# Side-chain swaps in a minibinder against GreA

The target was GreA, a bacterial transcription elongation factor, from an unclassified member of the Chloroflexota.

Target sequence: MTAELDELTRVKRPEVVARIKTAREHGDLKENAEYHAAREEQSFLEGRVQALEDRIRRAVVADETATGRVLIGSTVKVETGGDEVTYTIVGSAEANPAAGRLSSASPVGAALLGALPGAEVEVRTPRGPVRYRVLAVD

Starting binder, a helical design of 94 residues: SKEREEKEKENLKEFLKIGKKIFKEFRKKFKKEDPKQVKIVDEFKKELEKAGKKRDLKEFEKIFKKQEKRLKGKLADFLLDLVYPLIERHFYLA

Predicted starting complex, target first:
Amino acid sequence: MTAELDELTRVKRPEVVARIKTAREHGDLKENAEYHAAREEQSFLEGRVQALEDRIRRAVVADETATGRVLIGSTVKVETGGDEVTYTIVGSAEANPAAGRLSSASPVGAALLGALPGAEVEVRTPRGPVRYRVLAVD
Amino acid sequence: SKEREEKEKENLKEFLKIGKKIFKEFRKKFKKEDPKQVKIVDEFKKELEKAGKKRDLKEFEKIFKKQEKRLKGKLADFLLDLVYPLIERHFYLA
């Protein structure tokens, strides 16, 4: 999506503008088939750009209004190492990992903050990277 | 924050206390069953304590990679399997 928008705006739009300018220099613009073809392509391109920008804007708005992100106070079910584990994200003073209360300031807790169900986060540990896949957020 | 710093101090004290207990028991087992590795076990304990006091998470990774190569056998595997969750709990989850 973003890569397509970049190509349309940086590459194709300038190319079409250049074609329109060239066509204008050499004839009756009403009758020039190349000019009319370029104008039609410009109209299609601008429509495509607008549609992509609207889709991007809608995606940003949906993300900003989404509920179910991991926050302090959230109960989060994760998959790690083939096991399901449930954590409650809490402040550092309330942390008790043995009881499933995970500090928001810890490496794992911080990596989970802001995540949505389906997200995967990675934390380096003494035995290498460990992946946590978010299955559910309360 | 001050609350985070106080909790980290408590976590470190608990890590060191539990770690000392684990290494004391395993040192006894190594001395009886595989005495040539006792010096490596003592070094491992000191390295973990130093890294924990500094809260140097990258150093934990270096120490584990090193000691997994040096410590051999079933007893060593048990020691590593107890020490890893201790580090994870106190420095990666708390």

The site on GreA included a loop carrying A95, P97 and A98, a largely nonpolar patch around L102, P107 and V108, and a segment where R124 and R127 flanked T125 and P126.

All structures were computed, and every change in binding was a prediction that no measurement checked. Each trial was built on and compared with the best design so far, called the reference.

## Trial 1: Q67→Y/E68→I/Y84→L

With Q67→Y/E68→I/Y84→L, predicted binding suffered. In the starting binder, E68 on helix 3 formed a salt bridge with target R127, while Y84 on helix 4 hydrogen-bonded to target T125 and lay against T125 through R127. Binder Q67 had no lasting contact. The variant could not be placed reliably, but isoleucine and leucine could supply neither polar bond, a plausible cost.

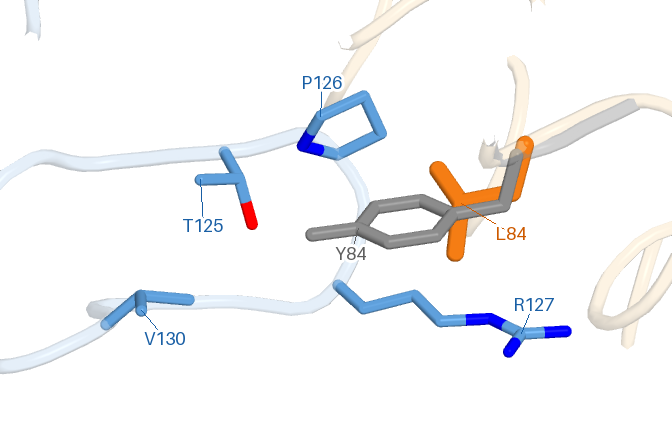
Y84→L overlaid on the reference pose near target T125, P126 and R127, with the old side chain gray, the new one orange and target residues blue. Dashes in these pictures mark polar contacts in a single prediction; the description keeps to bonds found in a majority of the models.

## Trial 2: Q67→Y/E88→M

Predicted affinity after Q67→Y/E88→M stood far below that of the reference. Binder Q67 had made no consistent contact, and E88 on helix 4 had only grazed target Y132. With no dependable pose for the variant, these sparse contacts did not explain the drop.

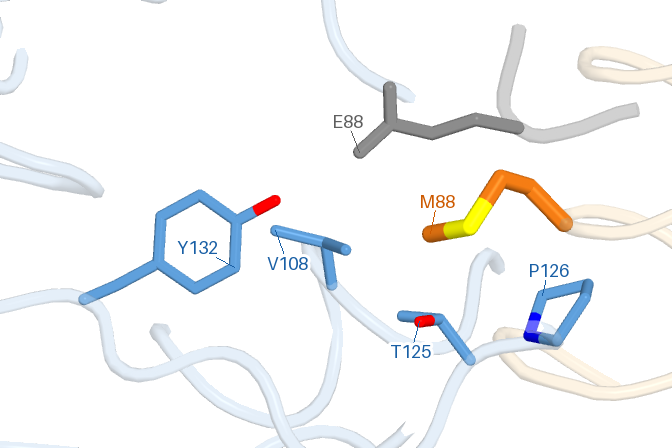
E88→M overlaid on the reference pose, with target V108, T125, P126 and Y132.

## Trial 3: F64→Q/A94→S

For the F64→Q/A94→S variant, computed affinity fell sharply relative to the reference. Binder F64 on helix 3 had rested on target P126, and the terminal A94 on target P97. Both swaps made a proline's packing partner more polar, which may have weakened nonpolar contact, although the new pose was uncertain.

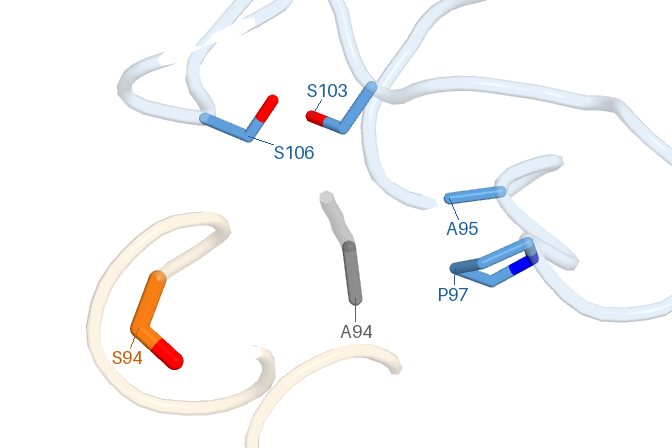
A94→S overlaid on the reference pose, with target A95, P97, S103 and S106.

## Trial 4: F60→L/F91→W

Following F60→L/F91→W, the complex was predicted to be less stable than the reference. Binder F60 on helix 3 had leaned on target P126, and F91 on helix 4 had brushed target P107. Losing one ring or enlarging the other might have disturbed the fit, but no trustworthy pose distinguished these possibilities.

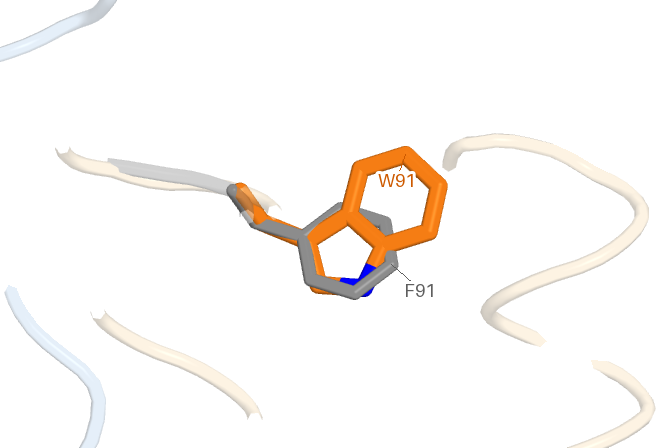
F91→W, with no target residue near enough to be drawn.

## Trial 5: E61→N/Y92→K

The E61→N/Y92→K variant was set against the reference, and its modelled binding was far inferior. Binder E61 on helix 3 had paired with target R124 and touched P126. Binder Y92 on helix 4 had nestled against target P107, T125 and P126, with backbone hydrogen bonds to S106 and V108. The new pose was unresolved, but removing a salt bridge and putting a charge in that aromatic position were both likely penalties.

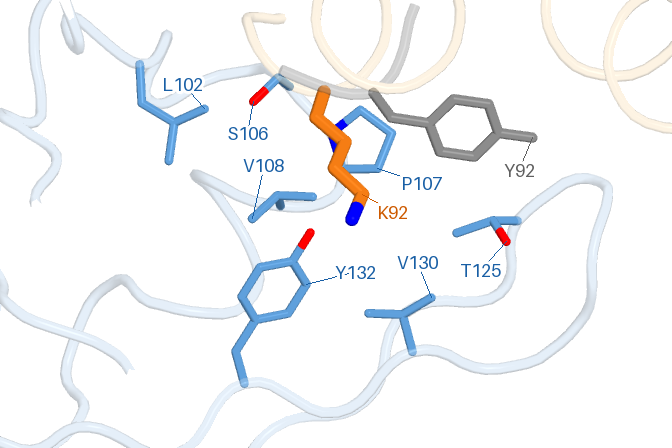
Y92→K overlaid on the reference pose, among target residues including S106, P107, V108 and T125.

## Trial 6: E61→I/Y84→D

With E61→I/Y84→D, predicted binding suffered badly. Isoleucine could not keep the salt bridge to target R124, and aspartate lacked the broad ring that had covered target T125 through R127. An extra acid near target R127 apparently did not compensate, though there was no reliable pose to inspect.

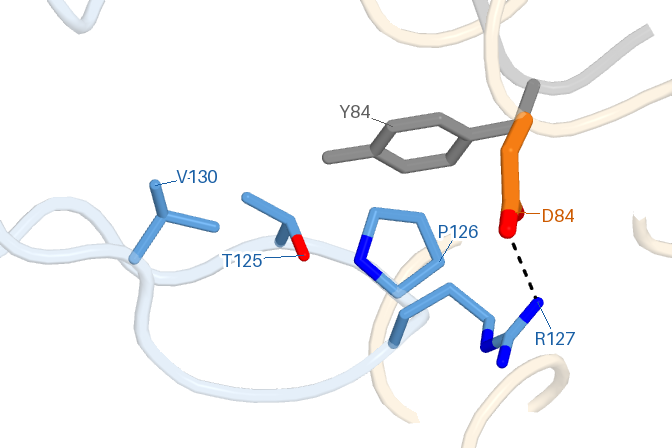
Y84→D, with target T125, P126, R127 and V130.

## Trial 7: F64→L/L93→A

Computed affinity after F64→L/L93→A stood below that of the reference. Binder L93, at the end of helix 4, had sat among target P97, L102 and V108, its backbone bonded to S103 and S106. Alanine probably underfilled that space, while leucine at binder position 64 offered target P126 no aromatic face. The variant's placement remained uncertain.

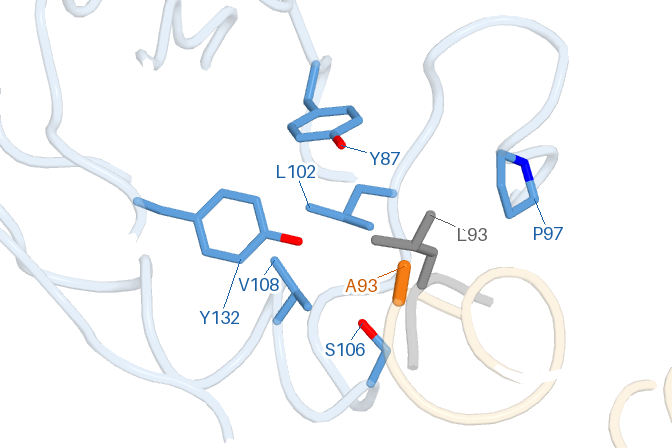
L93→A overlaid on the reference pose, among target residues including Y87, P97, L102 and V108.

## Trial 8: R89→E/F91→N/Y92→V

For the R89→E/F91→N/Y92→V variant, predicted affinity fell steeply from the reference. On binder helix 4, R89 had lain against target P97, F91 had skimmed target P107, and Y92 had spanned target P107, T125 and P126. No credible pose emerged. The reversed charge, the lost rings and valine's poor helix propensity could each have contributed.

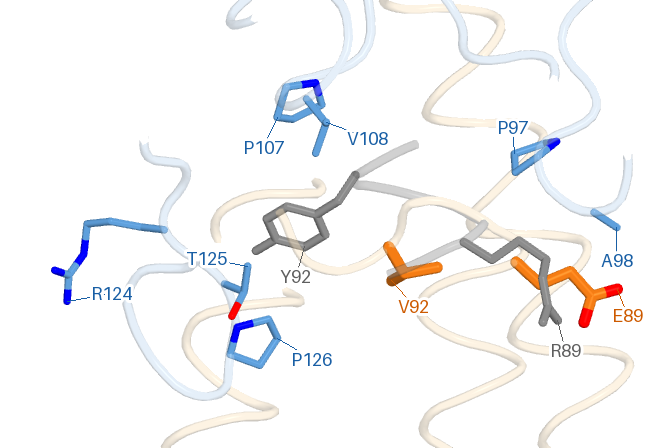
Y92→V and R89→E overlaid on the reference pose, near target P97, A98, P107, T125 and P126.

## Trial 9: R4→Y/E61→W/I87→L

Following R4→Y/E61→W/I87→L, the modelled complex was much less stable than the reference. Binder R4 on helix 1 had contacted target S92 and A105, and binder I87 on helix 4 had just reached target P126. Tryptophan removed the charge that paired with target R124, but without a settled pose or separate swaps, the loss could not be assigned.

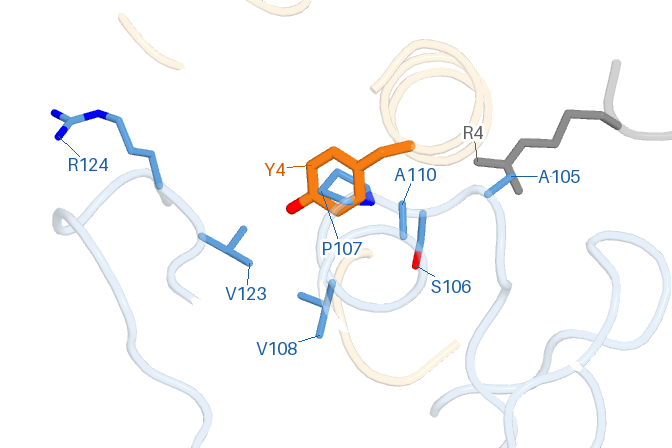
R4→Y overlaid on the reference pose, with target residues including A105, S106, P107 and V108.

## Trial 10: E3→A/K74→E/R89→H

The E3→A/K74→E/R89→H variant was set against the reference, and its predicted binding was superior. On binder helix 1, A3 lightly touched target A93, where E3 had made no lasting contact. Binder position 74 on helix 4 had no steady target partner before or after, and H89 lay against target P97 as arginine had.

These small contact changes did not readily explain the gain. A compact ring may have suited the proline, but no swap was isolated. All three were carried forward in the new reference.

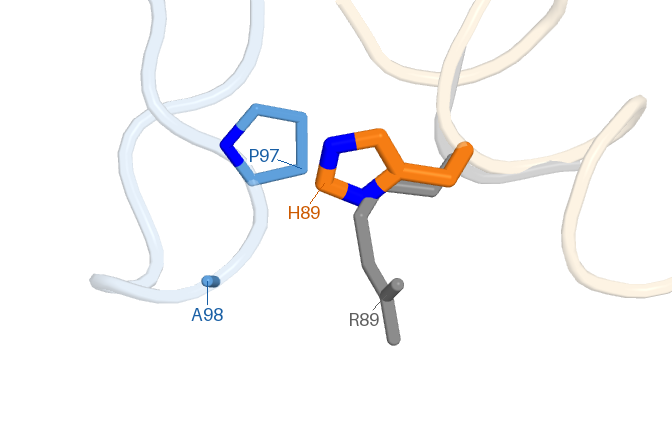
R89→H, with target P97 and A98.

## Trial 11: E61→D/D81→E/A94→L

With E61→D/D81→E/A94→L, computed binding suffered heavily against the new reference. Binder E61 had formed a salt bridge with target R124 and lain along R124 through P126, while binder D81 on helix 4 paired with target R127. Both charges survived, so reach may have mattered, or leucine may have crowded target P97. The pose was too uncertain to decide.

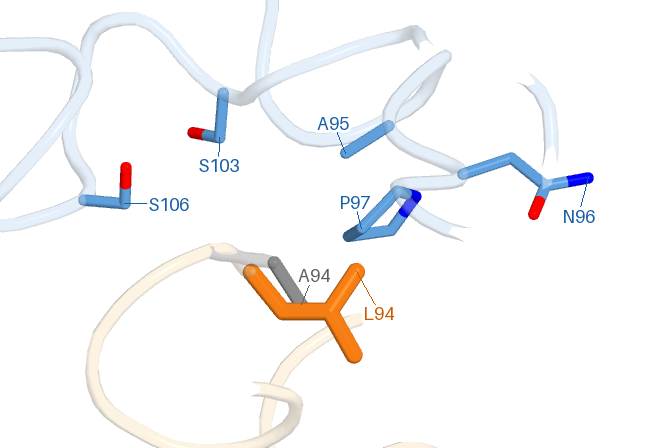
A94→L, with target A95, N96, P97, S103 and S106.

## Trial 12: E61→T/D81→G/E88→D

Predicted affinity after E61→T/D81→G/E88→D stood far below that of the reference. The swaps removed acidic partners of target R124 and R127 and shortened the side chain that grazed target Y132. No dependable pose resulted. Lost charge pairing was a plausible cause, and glycine may also have loosened helix 4.

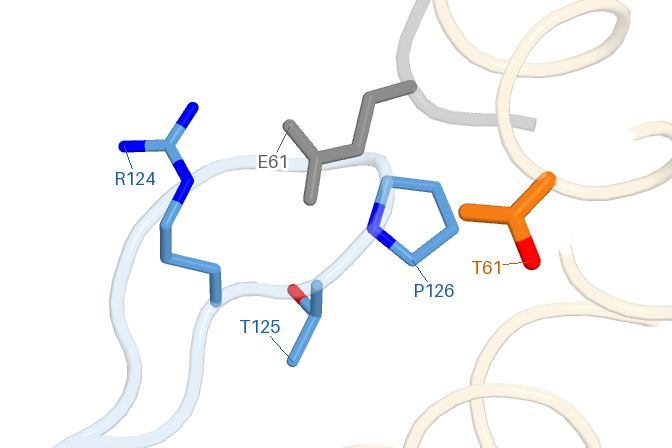
E61→T overlaid on the reference pose, with target R124, T125 and P126.

## Trial 13: I40→V/E88→M

For the I40→V/E88→M variant, predicted affinity rose greatly over the reference. Binder position 40 on helix 2 had no persistent target contact in either form. Where binder E88 had only brushed target Y132, M88 packed against target T125, and neighbouring binder I87 settled onto target P126.

A flexible nonpolar chain plausibly fitted this loop better than a carboxylate. However, E88→M had also been part of the large loss in trial 2, alongside Q67→Y on the starting design, so context mattered, and I40→V may have helped indirectly. Both swaps entered the reference.

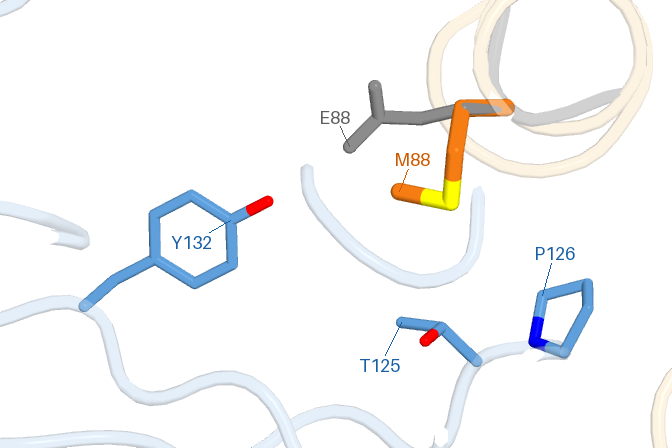
E88→M, with the earlier binder overlaid on the new pose beside target T125, P126 and Y132.

## Trial 14: Y84→F/A94→S

Following Y84→F/A94→S, the computed complex was less stable than the reference. Binder F84 still covered target T125 through R127 but, lacking a hydroxyl, lost the hydrogen bond to T125. Binder S94 traded alanine's packing against target P97 for glancing contacts with A95, P97, S103 and S106.

The pose shifted: binder I87 and H89 lost their packing with target P126 and A98, respectively, and binder L93 lost its backbone bond to target S106. Either small swap might have set off this wider loosening.

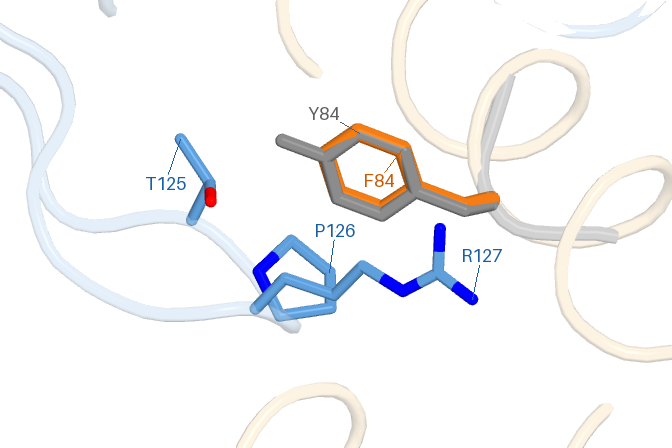
Y84→F, with the earlier binder overlaid on the new pose beside target T125, P126 and R127.

## Trial 15: F60→V/F64→M

The F60→V/F64→M variant was set against the reference, and its predicted binding was far inferior. Binder position 60 only skimmed target P126 before and after, while M64 kept target P126 but lost phenylalanine's contact with R127.

The binder moved, its Y92 gaining target V123 and its A94 backbone bonding to target S103. Meanwhile, binder Y84, I87 and H89 lost packing with target T125, P126 and A98, respectively. One or both phenylalanines may therefore have helped position helix 4.

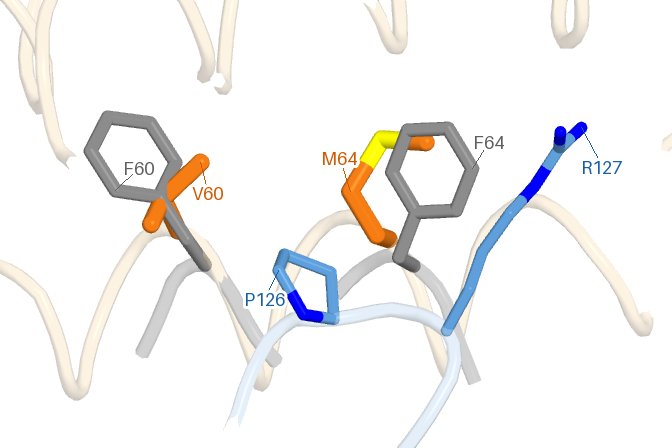
F64→M and F60→V, with target P126 and R127.

## Trial 16: H89→V/Y92→L

With H89→V/Y92→L, modelled binding suffered severely against the reference. Binder H89 had covered target P97 and A98, and binder Y92 had bridged target P107, T125 and P126. The variant had no reliable placement. As in trials 5 and 8, losing the tyrosine ring was a plausible cause, though it was never tested alone.

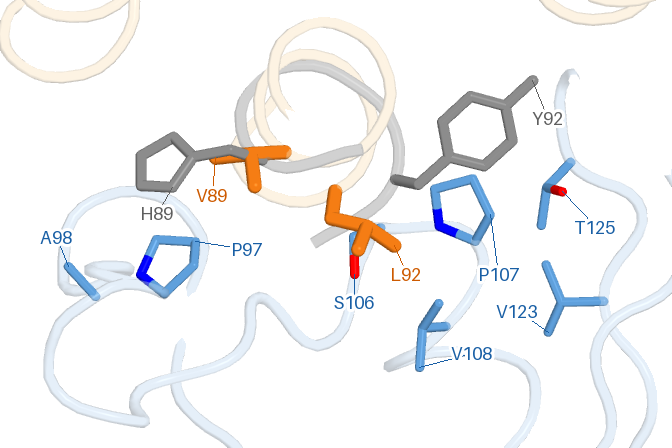
Y92→L and H89→V overlaid on the reference pose, near target P97, A98, P107, V108 and T125.

## The resulting design and the target's preferences

The best design came from trial 13. It carried E3→A/I40→V/K74→E/E88→M/R89→H and was predicted to bind far better than the start, through a confidently modelled interface.

Final sequence: SKAREEKEKENLKEFLKIGKKIFKEFRKKFKKEDPKQVKVVDEFKKELEKAGKKRDLKEFEKIFKKQEKRLKGELADFLLDLVYPLIMHHFYLA

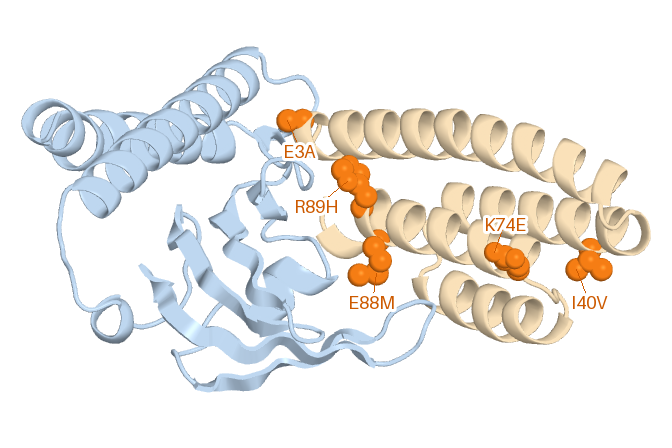
The whole final complex, with the target pale blue, the binder pale orange and side chains differing from the start as orange spheres.

The predictions favored an interface carried by binder helix 4. Its Y84 offered a ring and a hydroxyl to the target's T125 loop, with nonpolar I87 and M88 alongside. Aromatic Y92 and aliphatic L93 of the binder covered the patch around target P107 and V108 and added backbone hydrogen bonds, while binder H89 and the small A94 met target P97.

Around that core, the predictions favored keeping binder F64 against target P126 and R127, and acids opposite the target's arginines: E61 for R124, and E68 and D81 for R127. On helix 1, binder R4 touched target S92, and binder K7 hydrogen-bonded to the backbone of target A95.

They disfavored variants that removed or resized those acids, replaced the interface aromatics, shortened binder L93, or made binder A94 polar or bulky. Because every trial combined swaps, each preference at a single position remained an inference.